The target is a chemotaxis protein from Planctomycetota, or possibly one domain of it.

Target sequence: MKKPNAKQVSDPTKAVVAIDKKLKDFDKQFKALTTGFSSMMKSFGAVTKKIDALGKRIEILEKLSTSSEKALESDKKQMESALKNFIDIGKRIESGIKDLTVKDEGIKDVAKKVNNIEKNLELLRSGFEAMENDIGEIEDTNEEVLDIAEQIQDSLEEDEMY

Starting minibinder sequence: MTKADKAEAEFERRFGAAAREGDALTAQLDATPPEDYKEQVRLRVAILRVKREEIRLLKEYRKGLKAINEELMREMLGEDEEEEENS

The two are predicted to dock like this:
């Protein structure tokens, strides 16, 4: 029942009090919703910043990996022409492998953080869906009260025509 | 400044303007004698219409943020609709 008959409202003071109570309840719900939006906004901004920072860190790690591979390849070329320094070449190859191992562990750490960010983005997606439902409920409530208030307004204006 | 930051700033500007209009109407309502039923109802209708506009802005904002979030998820995960195809 969305449209009570305005002519059956015999006490305008009681109707105004009823509308006022619904409006106050709606205001509380609306404020909670807007606070929830603000909270989600801050979380979304924080997640976005973390994603940007991780992207930059991934790029840095990729550049370091490429630089290490190029340096190792240069050492291999020198090894072909200078077999006399096996210890030095072996140290450079070992250091290159060690650097790649450290970067692989860094990549695994970034992958874990990416997985946590994915979980947070999924929570935000669910939050957007929940807020859509809450907005729908608030909208339905607002339209119901508005419809009743407009019917009362029309009844009062009709009485004034006399 | 991110797409989300820009969306927040635009939303707060428009929503803030609507909220100030609602506050002004509420002040008029508080100053209206309770027995002045026509003005009481007129102001409550006006307040409810302002809230209708605020709801519209929230819908627009939520839709925009959801689209940004979905874009970020795609960029982070690639096209991972079928996860069994990873090898």
């Amino acid at each position: 029942m969305k449209k009570p008959n305005a002519k059956q409202v015999s006490d305008p003071t009681k109707a105004v009090v009823a509308i006022d109570k619904k409006l106050k309840d709606f205001d509380k719900q609306f404020k909670a919703l807007t606070t929830g939006f603000s909270s989600m906004m801050k979380s979304f901004g924080a997640v976005t910043k973390k994603i940007d920072a991780l992207g930059k860190r991934i790029e840095i790690l990729e550049k370091l990996s490429t630089s290490s591979e190029k340096a190792l390849e240069s050492d291999k070329k020198q090894m072909e022409s200078a077999l006399k320094n096996f210890i030095d070449i072996g140290k450079r190859i070992e250091s290159g492998i060690k650097d790649l191992t450290v970067k692989d562990e860094g990549i695994k750490d970034v992958a874990k953080k990416v997985n946590n960010i994915e979980k947070n983005l999924e929570l935000l997606r669910s939050g957007f869906e929940a807020m859509e439902n809450d907005i729908g409920e608030i909208e339905d409530t607002n339209e119901e009260v508005l419809d009743i208030a407009e019917q009362i307004q029309d009844s009062l204006e009709e009485d004034e025509m006399y | 400044m991110t797409k989300a930051d820009k969306a927040e700033a635009e939303f707060e500007r428009r929503f803030g303007a609507a909220a100030r209009e609602g506050d002004a109407l509420t002040a008029q309502l508080d100053a209206t004698p309770p027995e002045d039923y026509k003005e009481q109802v007129r102001l409550r209708v006006a307040i409810l219409r302002v809230k209708r506009e605020e709801i519209r802005l929230l819908k627009e904002y939520r839709k925009g943020l959801k689209a940004i979030n979905e874009e970020l998820m795609r960029e982070m995960l690639g096209e991972d609709e079928e996860e069994e195809e990873n090898s």

All structures and binding outcomes described here are computational predictions, and none comes from an assay.

## Arg42, Arg44 and Leu48

The first mutant changes the binder's Arg42 to Ala, Arg44 to Trp and Leu48 to Asp, and is predicted to impair binding. No reliable pose emerges. In the starting design, Arg42 only grazes the target, Arg44 forms a salt bridge with target Asp20, and Leu48 rests against target Val145 and Leu146. Losing that bridge or pressing a carboxylate onto hydrocarbon could each be costly, but the effects cannot be separated.

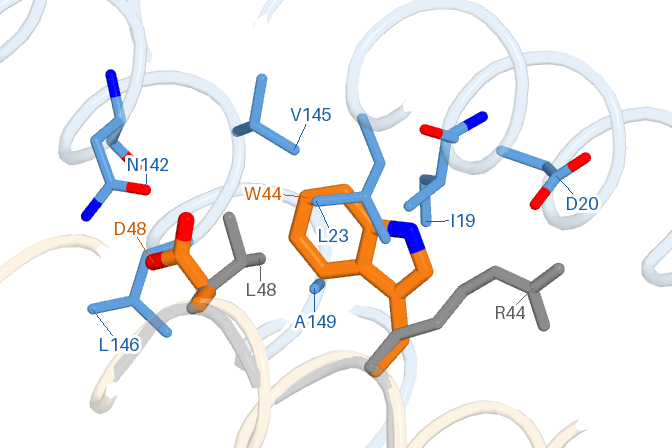
Leu48 to Asp and Arg44 to Trp, laid onto the earlier pose near target Asp20, Val145 and Leu146, with old side chains gray, new ones orange and target residues blue. Throughout, dashed lines are the polar contacts of just the one model drawn; the discussion ignores those that don't recur across predictions.

## Leu65

With Leu65 to Phe, predicted affinity falls. The leucine, on the binder's second helix, lies against target Phe44 and Phe128, whereas the mutant cannot be placed with confidence. A rigid ring may fit this aromatic patch less well than leucine does.

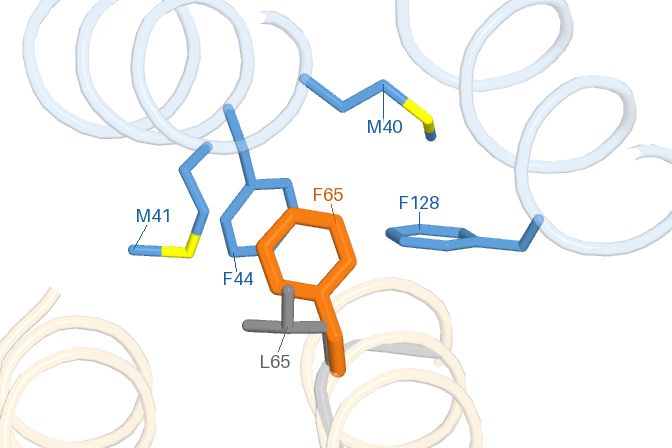
Leu65 to Phe, laid onto the earlier pose near target Phe44 and Phe128.

## Arg44

Changing Arg44 to Leu is expected to give a weaker binder, and leaves the pose uncertain. Leucine might preserve arginine's contact with target Ile19, but it cannot pair with target Asp20. The starting pose probably benefits from that salt bridge.

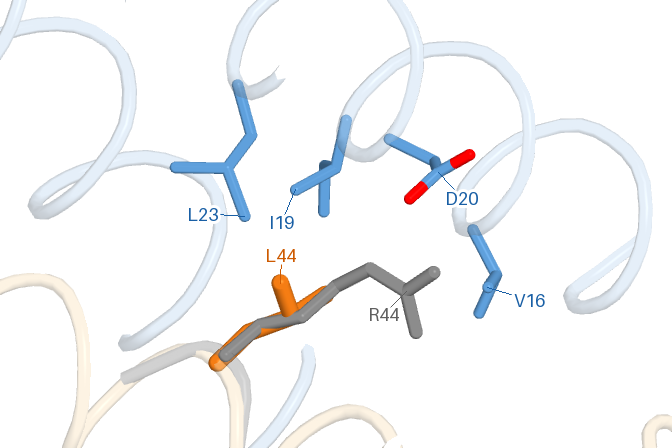
Arg44 to Leu, laid onto the earlier pose near target Ile19 and Asp20.

## Glu8

Glu8 to Ile, on the binder's first helix, leaves predicted binding essentially unchanged. The glutamate only brushes target Met41, and the isoleucine finds no consistent partner. The starting design remains the current lead.

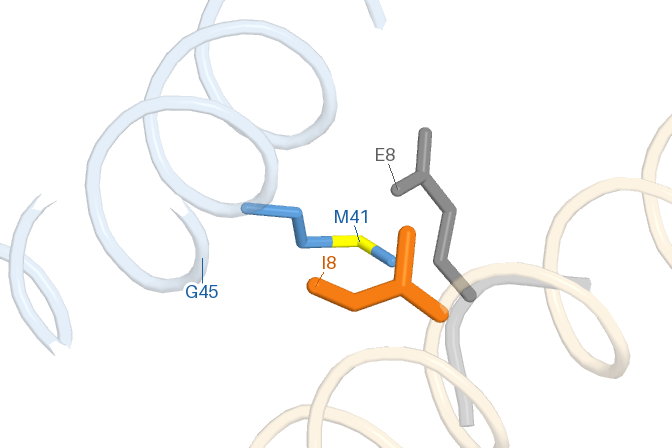
Glu8 to Ile, with target Met41 and Gly45.

## Glu8, Val45 and Arg62

Together, Glu8 to Lys, Val45 to Ile and Arg62 to Asn are predicted to improve binding. The binder also shifts on the target, giving many of its residues new neighbours.

Lys8 meets target Thr35 and Ser39. Ile45 keeps valine's contacts with target Ala149 and Glu150 and extends to Leu146 and Gln153. Asn62 gives up arginine's salt bridge with target Glu132, which binder Lys66 takes over. It retains a hydrogen bond to the backbone of target Phe128 and nestles among Met40, Met131 and Ile135. A closer fit may explain the gain, though no single replacement can be credited. This mutant becomes the current lead.

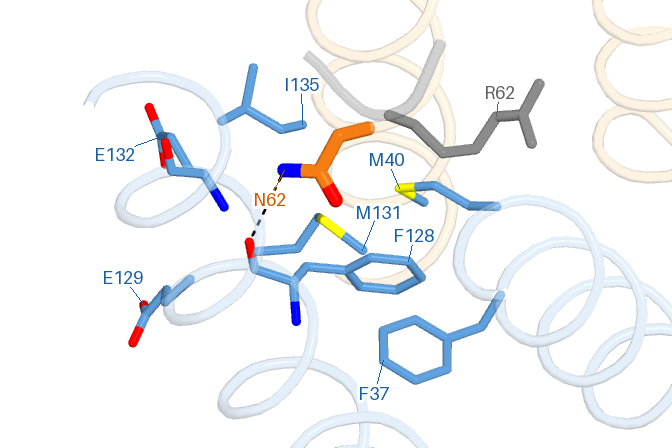
Arg62 to Asn, with target Met40, Phe128, Met131, Glu132 and Ile135.

## Val41

Predicted affinity falls sharply with Val41 to Lys. The valine sits against target Leu61, Gln153 and Leu156, and the mutant has no dependable pose. A long, charged side chain is probably hard to accommodate in this largely nonpolar spot.

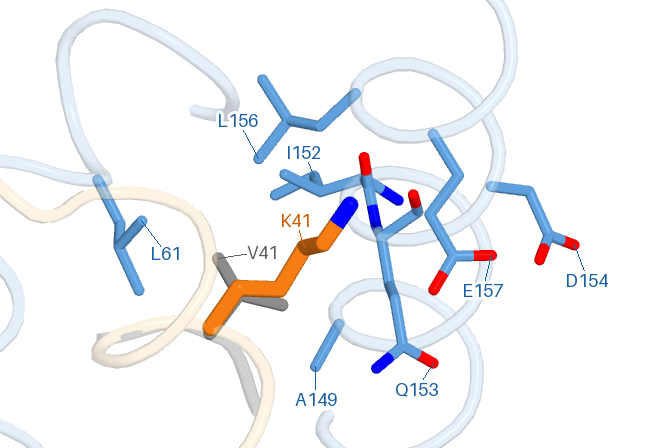
Val41 to Lys, laid onto the earlier pose near target Leu61, Gln153 and Leu156.

## Lys8

Returning Lys8 to Glu makes no appreciable difference to predicted binding. The glutamate still touches target Ser39, though not Thr35. The earlier gain therefore seems to rest on Ile45, Asn62 or both. The current lead keeps Lys8.

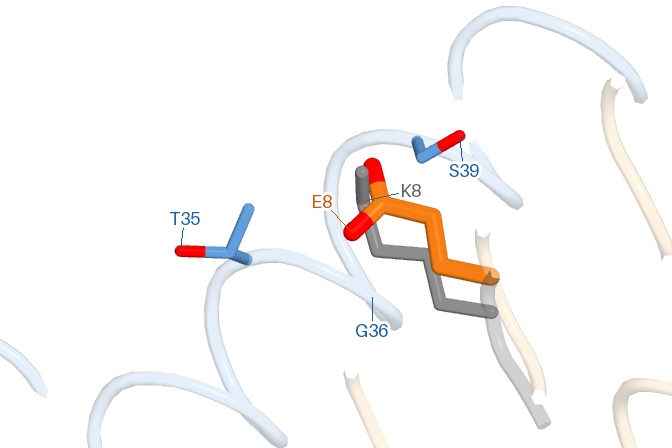
Lys8 to Glu, with target Thr35 and Ser39.

## Lys38

The mutant carrying Lys38 to Val is expected to be a weaker binder. Lysine lies along target Leu156 and forms a salt bridge with Glu160, while valine hardly reaches either. Losing length and polarity here appears to outweigh new contacts elsewhere, including a bridge from binder Glu82 to target Lys22.

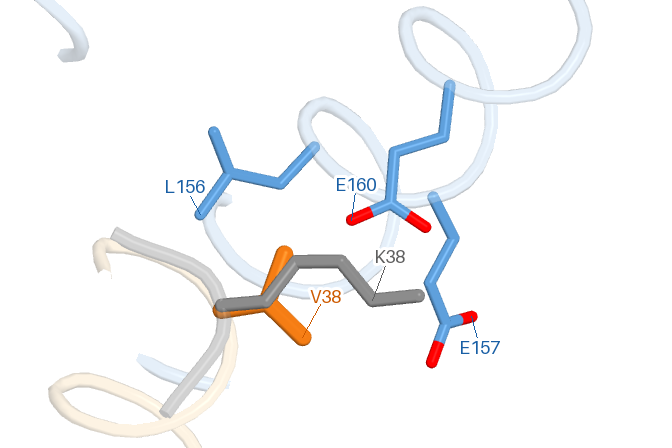
Lys38 to Val, with target Leu156 and Glu160.

## Asn62

Replacing Asn62 with Trp is predicted to impair binding, and no convincing pose is found. Asparagine fits among target Met40, Phe128, Met131 and Ile135 while hydrogen bonding to the Phe128 backbone. Both it and the original arginine are narrower than an indole ring, which may be too broad for the space.

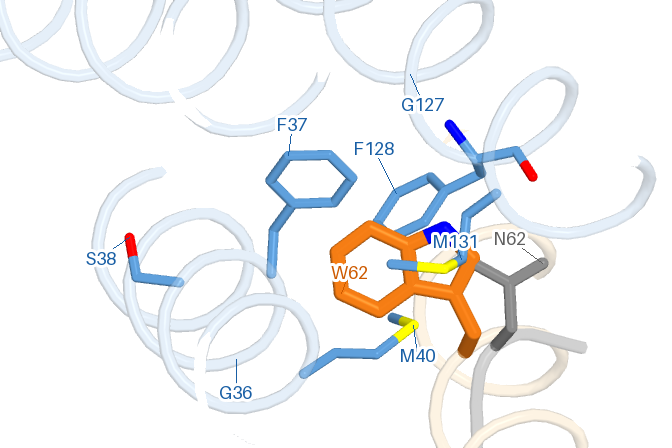
Asn62 to Trp, laid onto the earlier pose near target Met40, Phe128 and Met131.

## Lys51

With Lys51 to Ile, predicted affinity rises sharply. The binder's lysine lies against the target's Ile51 and close to the like charge of target Lys50. Isoleucine touches both without that repulsion and also reaches target Asn142.

Nearby, binder Glu54 now forms a salt bridge with target Lys50, and binder Ile55 and Leu58 gain contact with target Val47, although binder Arg49 loses touch with target Leu146. Removing a poorly placed charge plausibly lets this stretch of helix settle in. The mutant becomes the current lead.

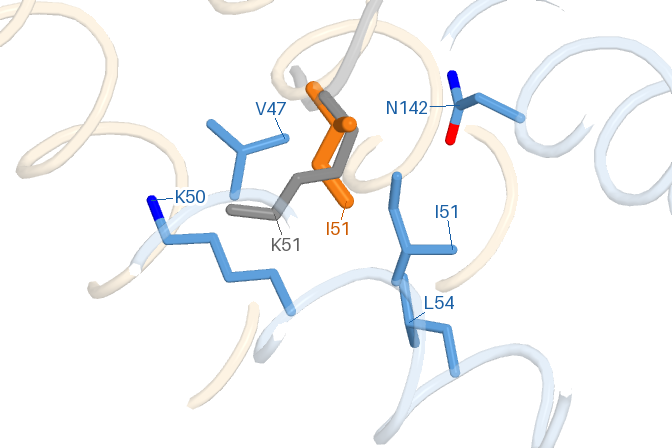
Lys51 to Ile, with target Val47, Lys50, Ile51 and Asn142.

## Lys38, Leu65 and Glu75

Combining Lys38 to Glu, Leu65 to Val and Glu75 to Arg is expected to give a much weaker binder. The model yields no trustworthy pose. Glu38 would face target Glu160 with a like charge instead of a salt bridge, and Val65 may fall short of leucine's neighbours, target Gly36 and Phe128. Arg75 could relieve the repulsion between binder Glu75 and target Asp25, but any such benefit is hidden in the combination.

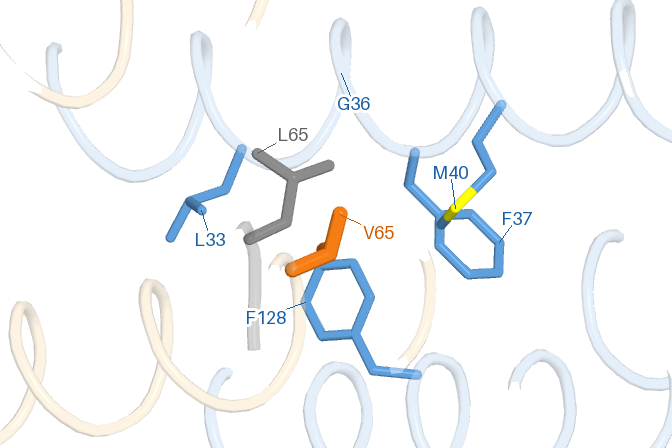
Leu65 to Val, laid onto the earlier pose near target Gly36 and Phe128.

## Tyr61

Tyr61 to Phe is predicted to impair binding. Tyrosine lies against target Gly36 and Met40 and hydrogen bonds to the Gly36 backbone. In the mutant the binder moves: Phe61 ends up at target Ser65, and binder Thr2 and Ala4 leave target Ala32. Since only a hydroxyl is removed, that group probably helps fix the binder's position along the target.

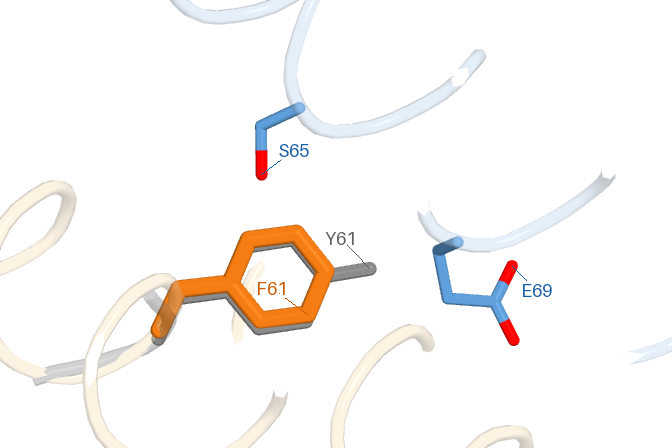
Tyr61 to Phe, with the old binder laid onto the new pose near target Ser65 and Glu69.

## Lys38, Arg44 and Asn69

Predicted affinity holds steady when Lys38 to His, Arg44 to Lys and Asn69 to Asp are made together. His38 trades the salt bridge with target Glu160 for a hydrogen bond. Lys44 reaches target Ile58 and hydrogen bonds to the Arg57 backbone. Asp69 stays on target Phe128 but loses Leu33 and the hydrogen bond to the Leu121 backbone, which a charged carboxylate cannot donate. Gains and losses may cancel, and none of these replacements is kept.

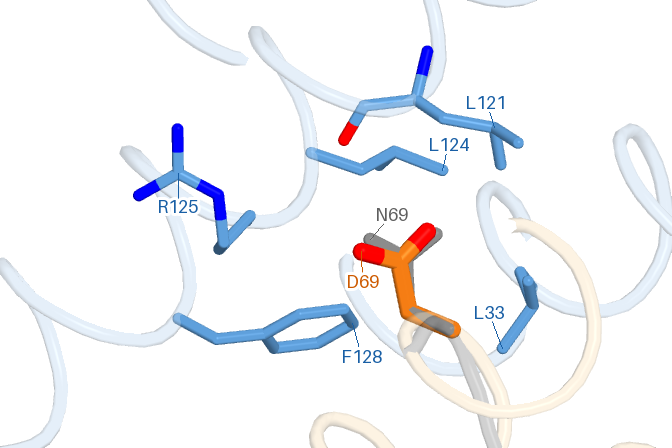
Asn69 to Asp, with target Leu33, Leu121 and Phe128.

## Arg44 in the shifted pose

Arg44 to Ser is predicted to improve binding. Since the pose shifted, the arginine no longer pairs with target Asp20 and merely skims Leu54. Serine makes only faint contact with target Leu54 and Ile58, so local contacts do not explain the gain. Far along the binder, Glu79 now touches target Lys22, while Asp80 comes near the like charge of target Glu118. Arginine seems to have become dispensable once it lost its partner. This mutant is the new current lead.

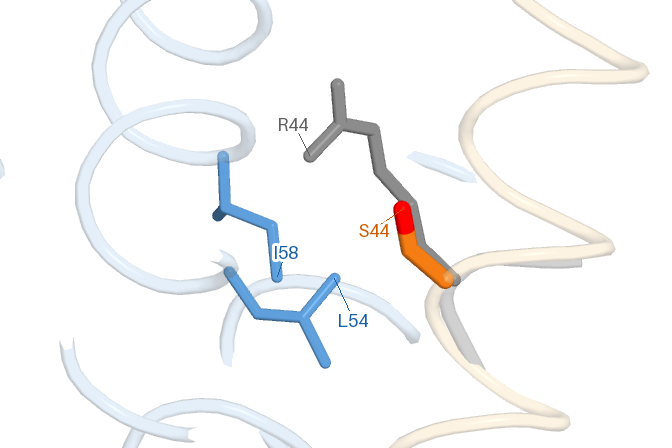
Arg44 to Ser, with target Leu54 and Ile58.

## Tyr37

Changing Tyr37 to Leu has no clear effect on predicted binding. Tyrosine touches target Leu61 and Leu64, whereas leucine touches Leu64 and Leu156. One nonpolar contact apparently substitutes for another, and Tyr37 stays.

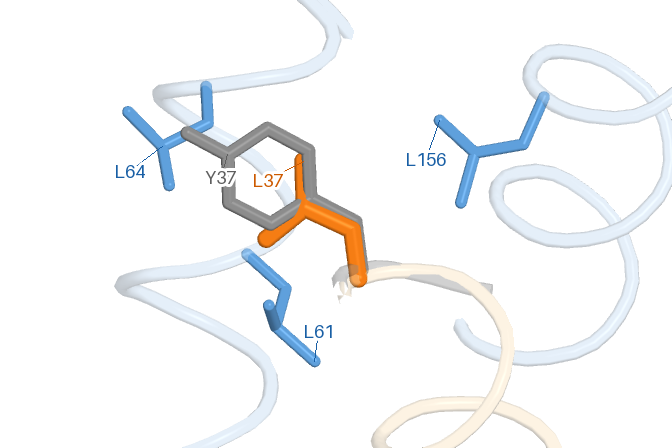
Tyr37 to Leu, with target Leu61, Leu64 and Leu156.

## Glu12

The mutant with Glu12 to Asn is expected to bind about as well as the current lead. Glutamate hydrogen bonds to target Ser39, which the shorter asparagine scarcely reaches. That bond seems to contribute little, and the replacement is not adopted.

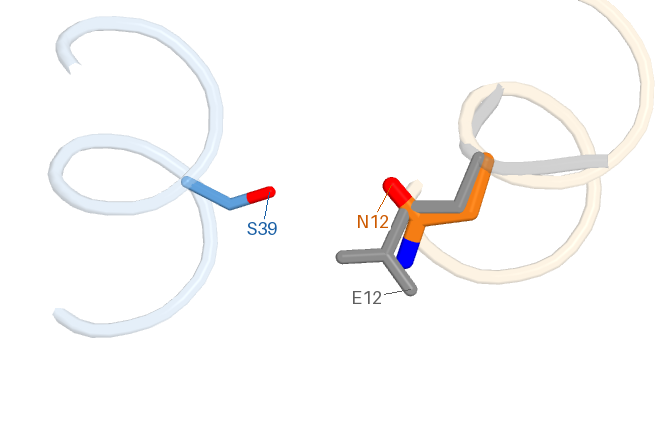
Glu12 to Asn, with target Ser39.

## What the target wants from a binder

The best design carries Glu8 to Lys, Arg44 to Ser, Val45 to Ile, Lys51 to Ile and Arg62 to Asn. It is expected to be a much stronger binder than the starting design, and its interface is modelled with confidence.

Final sequence: MTKADKAKAEFERRFGAAAREGDALTAQLDATPPEDYKEQVRLSIAILRVIREEIRLLKEYNKGLKAINEELMREMLGEDEEEEENS

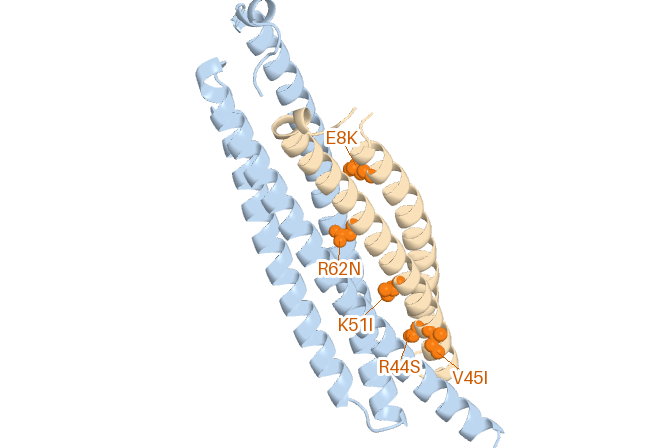
The whole final complex, with the target pale blue, the binder pale orange and side chains that differ from the start as orange spheres.

The predictions favor a long nonpolar stripe on the binder's second helix: Val41, Ile45, Leu48, Ile51, Ile55, Leu58 and Leu65, continuing to Leu72, Met73 and Met76. The clearest single gain comes from isoleucine at binder position 51, beside the target's Lys50 and Ile51. Several of the other positions are supported only by their modelled contacts.

Polar groups are favored where they have partners. Binder Tyr61, Asn62 and Asn69 hydrogen bond to the target's backbone, and the tyrosine hydroxyl appears to matter in its own right. Position 38 seems to need a side chain that can reach and bond with target Glu160. Binder Arg49, Arg52, Lys59 and Lys66 pair with other target glutamates, and binder Glu54 with target Lys50. In this pose serine is preferred to arginine at binder position 44, while positions 8, 12 and 37 tolerate the replacements tried.

The predictions argue against lysine at binder positions 41 and 51, valine at 38, tryptophan at 62 and phenylalanine at 61. Phenylalanine at 65 is disfavored in the starting pose. Acidic residues at 38 and 48 are also suspect, although each appears only alongside other replacements.